Student: A tryptophan sits among the helices of this site on FliS, a flagellar protein from Chloroflexota. I'd like to follow how a 72-residue minibinder fits there as it is edited.

The target is: MSNLLATQTYRANQVNGASPLDLLLMTYDAALIGCGQNNLSRTINALNLLRDSLDFSYDQEIALGFFRLYQYCADLARKGEFDEVATILRELRDAWAQVKEQYNPAQSLNNIAPSASPQQTPILAQLITAV

The starting binder is: MIKEIIKIFIELFVEFLSEGGDPEEFAEYMDETVKEKFGDDPVSKRVKNLFIVMYQQEFSIEEKFEELLEEE

Predicted starting complex, target first:
């Protein structure tokens, strides 16, 4: 069975620039929906996708940081701490959503606000400085 | 300072995406651009690598997402 449509959609979005990072953001949103429903299986499946999609060949330390963070979230979910998981994942999701919002140059030129910087992303900053 | 570096890199990332490209091309673009703008500054290199890891993760999720659909 062919999955060419999903691949073509991703490449078309990448070429047109309409939805970069869209699948990553959708995966974070799936985990957040799972958290809101207290649905362990949905939350864990999304977290496992995030963990298993990491590429360790380019920067092993940063990839390990994300790996550990996703595992920590999975551990929290297994304890029923879905609100804490959602808080962590929302911070990451919102950081990358800002990248997507700025990607559309026609809209960015019309809507460039001086304060539209990425808000603080303490988890990402910790990953950058952990070494 | 890290927030300011992240802001610059988001602008570079958006500029690259406007031209199109795949994760390997992005890594080359960022390696060259970061070296020209920041030299061998270790913080800038790590922020660069963070963006590359995330972009590679986005590309990998499509493949994993297709696997999930087949299981359902």
């Amino acid at each position: 069975m062919s999955n060419l449509l999903a691949t073509q959609t991703y490449r078309a979005n990448q070429v047109n620039g309409a939805s970069p990072l869209d699948l990553l953001l959708m995966t974070y949103d799936a985990a957040l929906i799972g958290c809101g429903q207290n649905n362990l299986s949905r939350t864990i499946n999304a977290l496992n996708l995030l963990r298993d999609s990491l590429d360790f060949s380019y920067d092993q330390e940063i990839a390990l940081g994300f790996f550990r963070l996703y595992q920590y979230c999975a551990d929290l979910a297994r304890k029923g701490e879905f609100d804490e998981v959602a808080t962590i994942l929302r911070e990451l999701r919102d950081a990358w959503a800002q990248v997507k919002e700025q990607y559309n140059p026609a809209q960015s030129l019309n809507n460039i606000a001086p304060s539209a910087s990425p808000q603080q992303t303490p988890i990402l900053a910790q990953l950058i400085t952990a070494v | 300072m890290i927030k300011e570096i992240i802001k610059i890199f988001i602008e570079l990332f958006v500029e690259f995406l406007s031209e199109g490209g795949d994760p390997e091309e992005f890594a080359e673009y960022m390696d060259e651009t970061v070296k020209e703008k920041f030299g061998d500054d270790p913080v800038s290199k790590r922020v660069k690598n963070l963006f590359i890891v995330m972009y590679q993760q986005e590309f990998s999720i499509e493949e994993k997402f297709e696997e999930l659909l087949e299981e359902e």

What kind of evidence do we have?

Tutor: Every structure and outcome here is predicted, and none is measured. Each design is compared with the baseline, the best binder so far. Edited positions always belong to the binder, which meets FliS mainly through helices 1 and 3.

Student: How does the first design fare, with V14L, L50F and E66K?

Tutor: V14 in helix 1 touches target Y103. In helix 3, L50 lies against target I62, W96 and I128, while E66 has no stable partner. The design scores above the start and becomes the baseline. The binder shifts, with L14 still on Y103, and F50 adds target F66, L124, L127 and V131. The ring plausibly fills this hydrophobic pocket better, though no single edit can take the credit.

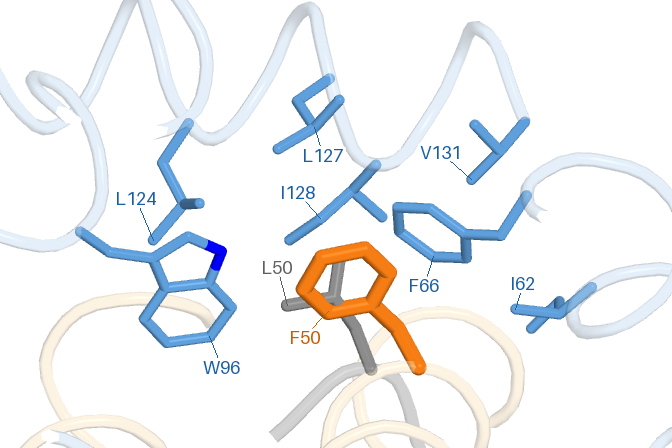
L50F among target I62, F66, W96 and I128, with the old side chain gray, the new one orange and target residues blue. Dashes in these pictures mark polar contacts in a single prediction; the text counts only contacts that most of the models share.

Student: What about E11N?

Tutor: E11, in helix 1, rests on target Y103. The edit is expected to help, and it is kept. N11 only grazes target Y103 and N104, while binder L14 gains target V99. A shorter, neutral side chain may let the helix settle better.

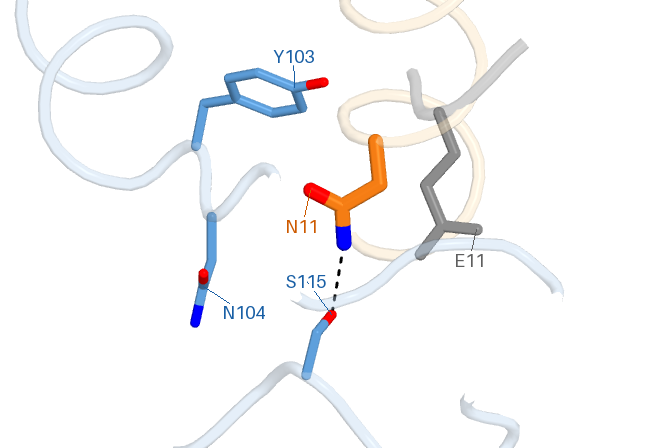
E11N beside target Y103 and N104.

Student: And Q57H, in helix 3?

Tutor: Q57 hydrogen-bonds to target S53 and the backbone of target L50, and touches target L54. Histidine is predicted to be helpful and joins the baseline. It lies against all three and hydrogen-bonds to target S53 and Y70. Its ring probably suits a spot that offers both packing and polar partners.

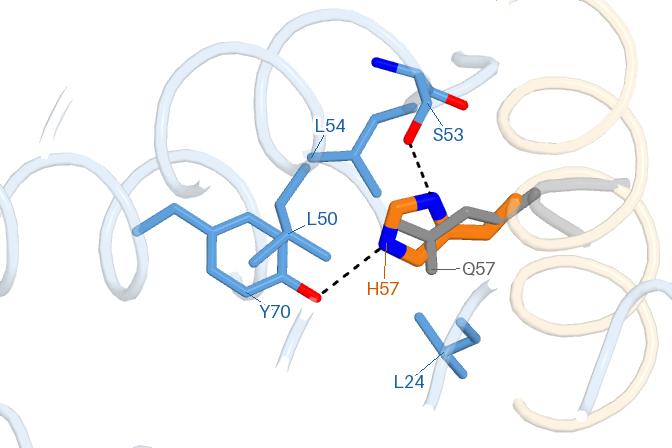
Q57H with target L50, S53, L54 and Y70.

Student: I52V removes one carbon. What follows?

Tutor: I52, in helix 3, leans on Y58 in a target loop. Valine scores above it and is carried forward. V52 touches the same tyrosine, and binder H57 now also packs against target Y70. The contacts don't clearly explain the gain.

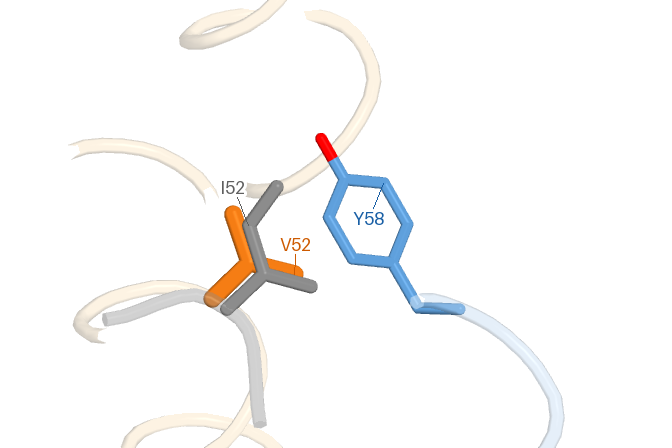
I52V next to target Y58.

Student: What do I2N, R46M and V53Q do together?

Tutor: I2 in helix 1 brushes target A125 and T129, and R46 in helix 3 brushes target I62, I128 and T129. V53 sits against target D59, I62 and A63. This design is predicted to be very harmful, so the baseline stays. The binder cannot be placed reliably, leaving no new contacts to read. Glutamine may be too long and polar for position 53, but any of the edits could be responsible.

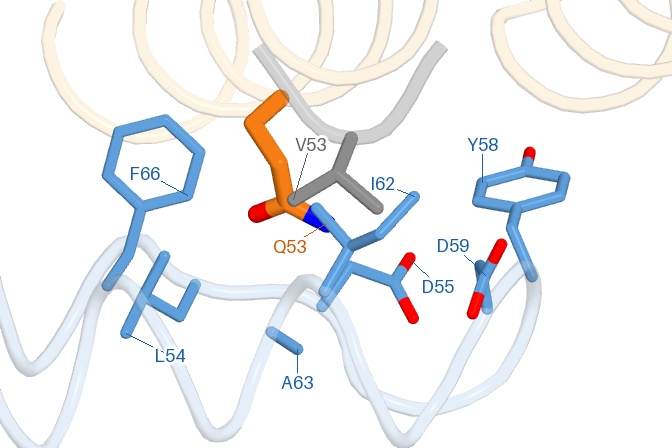
V53Q with target D59, I62 and A63.

Student: And E4Y, I8V and V53T?

Tutor: In helix 1, E4 skims target P114 and I8 touches target I112, while V53 sits as before. The set is expected to hurt and is dropped. Y4 and V8 hold no lasting contact, and T53 keeps target I62 and A63 but loses D59. A polar group may again be unwelcome at 53, though the lost contact at 8 could also matter.

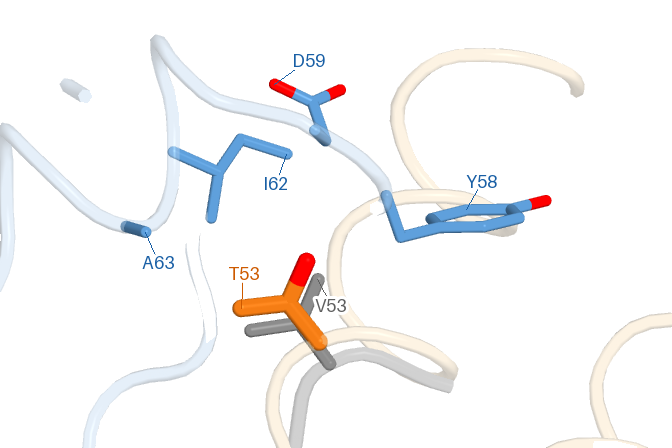
V53T near target D59, I62 and A63.

Student: How about E58I with S60K?

Tutor: Both are in helix 3, E58 against target P20, L21 and L24, and S60 against target S53. The pair scores above the baseline and replaces it. I58 covers target P20 and L24, K60 adds target D55, and binder Q56 gains a hydrogen bond to target S57. Taking a charge off a greasy patch and putting lysine near aspartate both make sense, but their effects can't be separated.

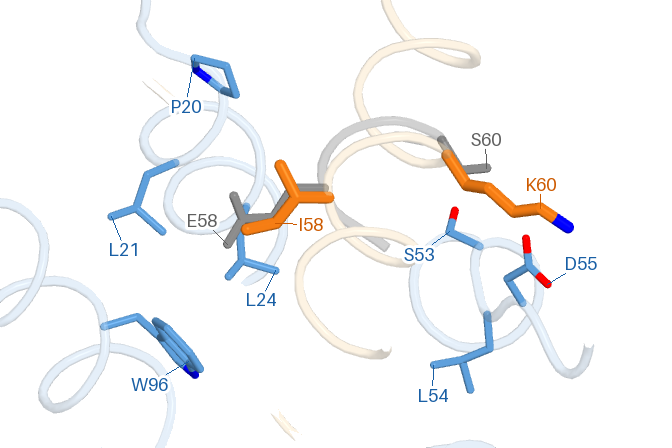
E58I and S60K with target P20, L24, S53 and D55.

Student: What happens with K7Q, M54F and F65G?

Tutor: K7 in helix 1 grazes target A116 and T121. In helix 3, M54 meets target F66 and W96, and F65 meets target V15 and L23. The combination is predicted to be harmful and is set aside. Q7 makes only faint contacts, F54 adds target L24, and G65 loses both partners. Glycine removes packing and tends to destabilize helices, which might outweigh anything gained at 54.

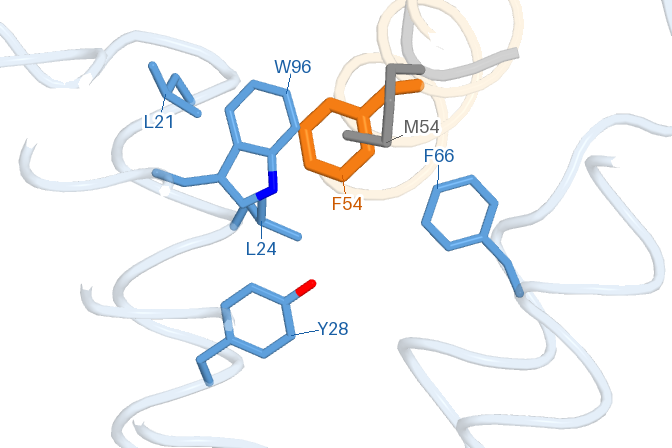
M54F among target L24, F66 and W96.

Student: What about F51E alone?

Tutor: F51, in helix 3, lies against the tryptophan, target W96. Glutamate scores far below the baseline and is rejected. The binder shifts, and E51 instead meets target I123 and L124, hydrogen-bonding to the latter's backbone. Binder I6 loses target L124, A125 and I128. A charge probably cannot replace the ring in this nonpolar environment.

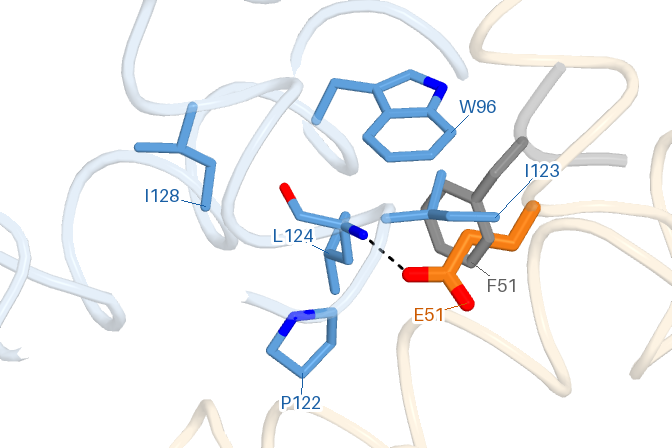
F51E with target W96, I123 and L124.

Student: Suppose the edits are L14Q, V47I and I58W.

Tutor: L14 touches target V99 and Y103, V47 in helix 3 touches target I128, and I58 covers target P20 and L24. These edits are expected to hurt badly and aren't kept. Q14 hydrogen-bonds to the backbone of target V99, I47 keeps its partner, and W58 adds target L21 and W96. However, binder L17, F50 and V53 lose contact with target P20, V131 and F66, respectively. The bulky indole may crowd the interface, or glutamine may suit position 14 poorly.

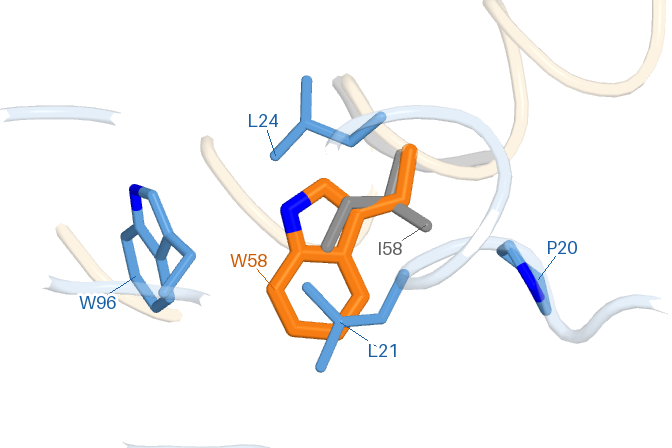
I58W beside target P20, L21, L24 and W96.

Student: K3E reverses a charge. How does that go?

Tutor: K3, early in helix 1, touches target T121. The edit is predicted to be harmless but brings no gain, so lysine stays. E3 has no stable partner, which suggests that the contact contributes little.

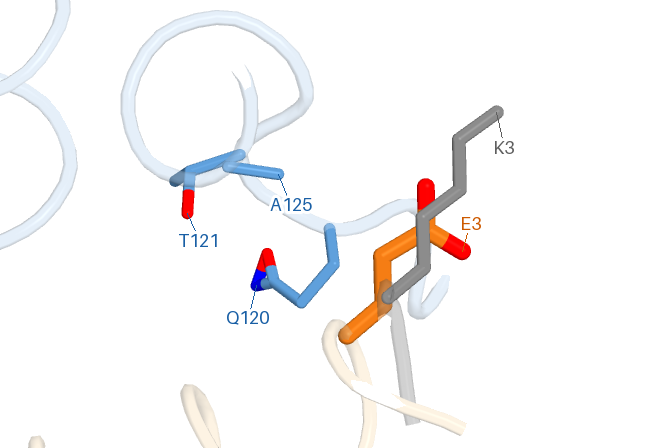
K3E near target Q120, T121 and A125.

Student: And E15D?

Tutor: E15, in helix 1, makes no consistent contact in this baseline. The design scores about level and isn't adopted. D15 does lie against target Y103 and hydrogen-bond to it, but such a bond may only repay the cost of displacing water.

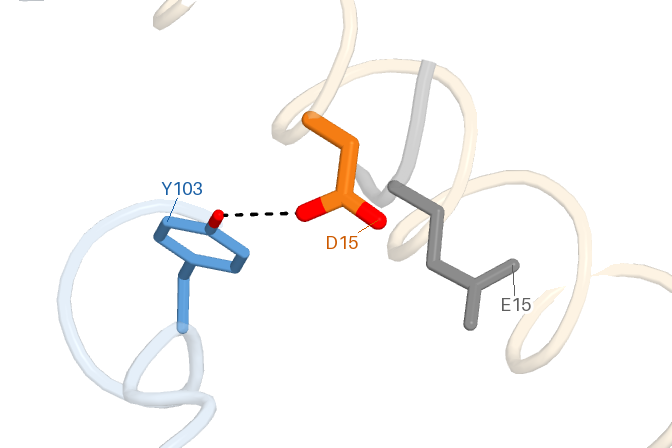
E15D beside target Y103.

Student: What if E15D comes with I10S and E72N?

Tutor: I10 in helix 1 rests on target V99 and L124, while neither E15 nor the terminal E72 has a regular partner. This combination is predicted to be helpful and becomes the baseline. S10 just brushes target V99, D15 again bonds to target Y103, and N72 stays free. Binder F50 gains target L124, and binder I58 gains target L21. Since E15D alone is neutral, the gain seems to need at least one of the other edits. Perhaps serine leaves room for F50.

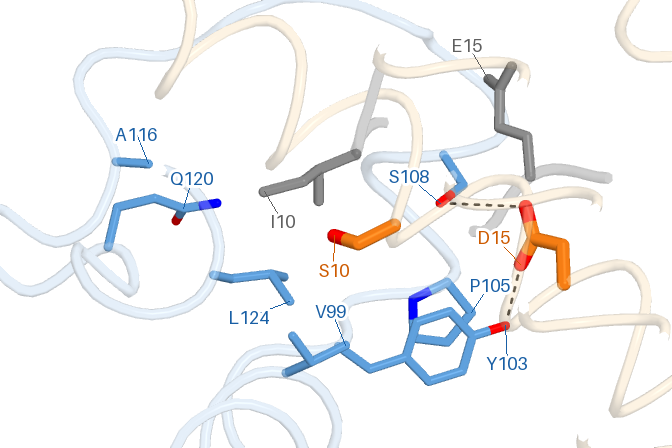
I10S and E15D with target V99, Y103 and L124.

Student: How do L17A and K48F fare?

Tutor: L17 in helix 1 covers target P20, and K48 in helix 3 hydrogen-bonds to target Y58. The design scores far below the baseline, which stands. A17 hardly reaches P20. F48 lies against Y58 without the bond, and binder A27 and D31 in helix 2 lose that tyrosine. Disrupting the network around Y58 is a plausible cause, as is uncovering P20.

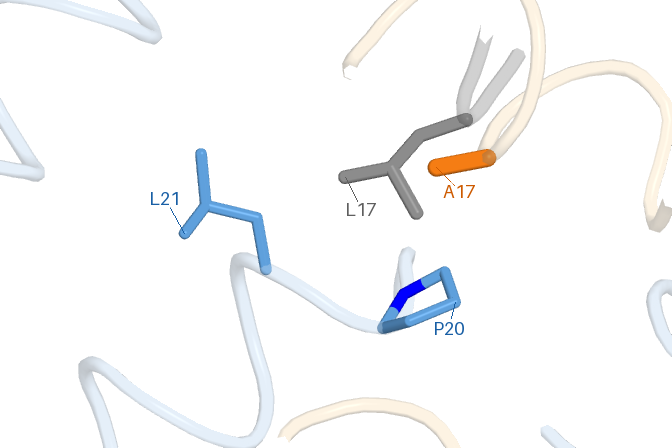
L17A near target P20 and L21.

Student: What about N11K, L12I and H57K?

Tutor: N11 now hydrogen-bonds to the backbone of target N104, and its neighbor L12 has no persistent contact. H57 lies against target L50, S53 and L54, bonding to target Y70 and the S53 backbone. The set is predicted to be very harmful and is discarded. Neither K11 nor I12 holds on to the target. K57 bonds to target S53 and the L50 backbone, but loses the Y70 bond and the L54 contact. A flexible, charged chain may replace the ring poorly, though the loss at 11 could contribute.

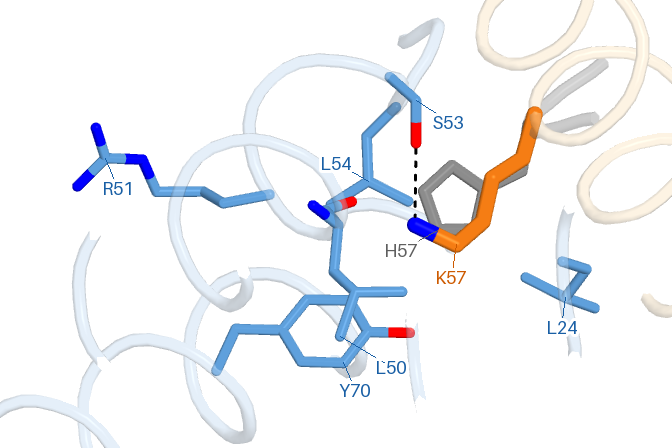
H57K with target L50, S53, L54 and Y70.

Student: What does I61V do?

Tutor: I61, in helix 3, sits on target L23, L24 and S53. Valine is expected to make little difference, so isoleucine remains. V61 keeps those partners and adds target L49. Either branched side chain seems adequate.

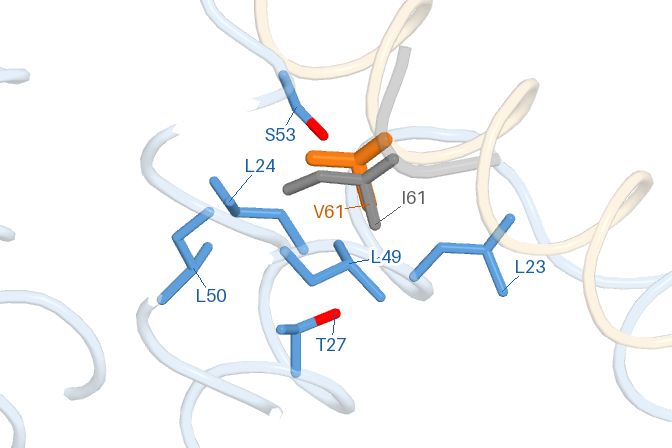
I61V among target L23, L24, L49 and S53.

Student: And F51V?

Tutor: F51 still lies against target W96. This edit is expected to hurt and is left out. V51 makes no lasting contact, and binder F50 loses W96 too. Taken with the glutamate result, this suggests that the position needs size as well as hydrophobicity.

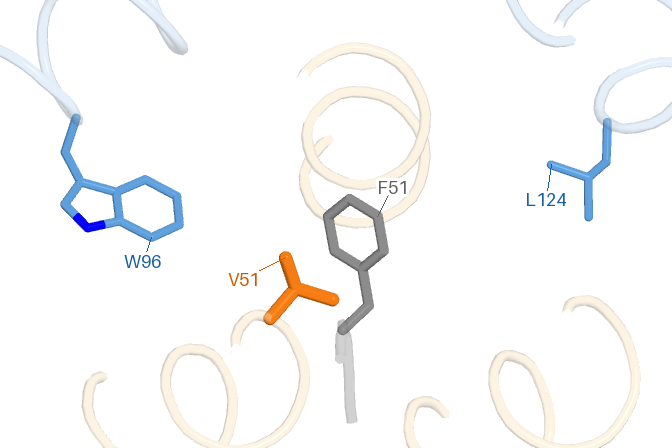
F51V with target W96 and L124.

Student: How about K3R?

Tutor: In this baseline, K3 touches target Q120. Arginine is predicted to be harmless, with no advantage, so lysine stays. R3 touches target P122 instead. As with glutamate, the position looks tolerant.

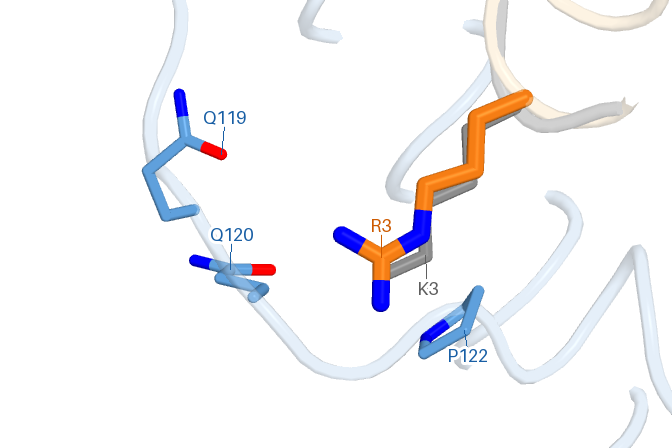
K3R near target Q119, Q120 and P122.

Student: Which design is best overall?

Tutor: The one that adds I10S, E15D and E72N to the earlier V14L, L50F, E66K, E11N, Q57H, I52V, E58I and S60K. In the predictions it scores far above the start, with a confidently modelled interface.

Its sequence is: MIKEIIKIFSNLFLDFLSEGGDPEEFAEYMDETVKEKFGDDPVSKRVKNFFVVMYQHIFKIEEKFKELLEEN

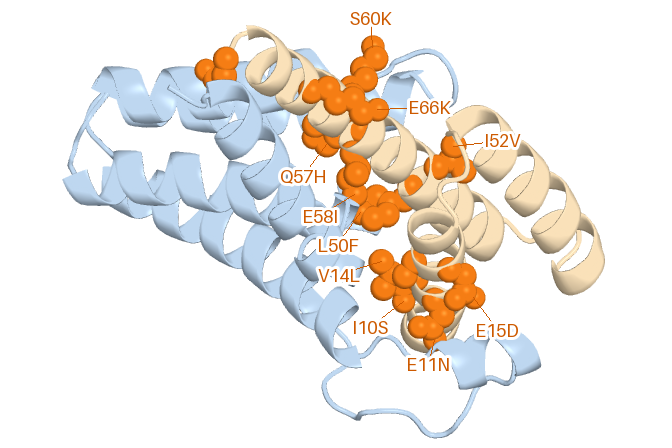
The whole final complex, with the target pale blue, the binder pale orange and side chains that differ from the start as orange spheres.

Student: So what does this target want from a binder?

Tutor: The predictions favor a hydrophobic core on helix 3: aromatic F51 on target W96, F50 in the pocket lined by target I62, F66, W96 and I128, and nonpolar V53 and M54 alongside. Aliphatic side chains at binder 17, 58 and 61 suit the patch formed by target P20, L21, L23 and L24, as binder L14 suits target V99 and Y103.

Around that core they favor specific polar contacts: binder H57 with target S53 and Y70, binder N11 with the backbone of target N104, and binder D31, K48 and N49 with target Y58, where the compact binder V52 also sits. Binder position 3 accepts either charge.

They disfavor a charged or small residue at binder 51. Less certainly, because these edits come in groups, they disfavor polar residues at 14 and 53, lysine at 57, tryptophan at 58, phenylalanine at 48, and trimming 17 or 65.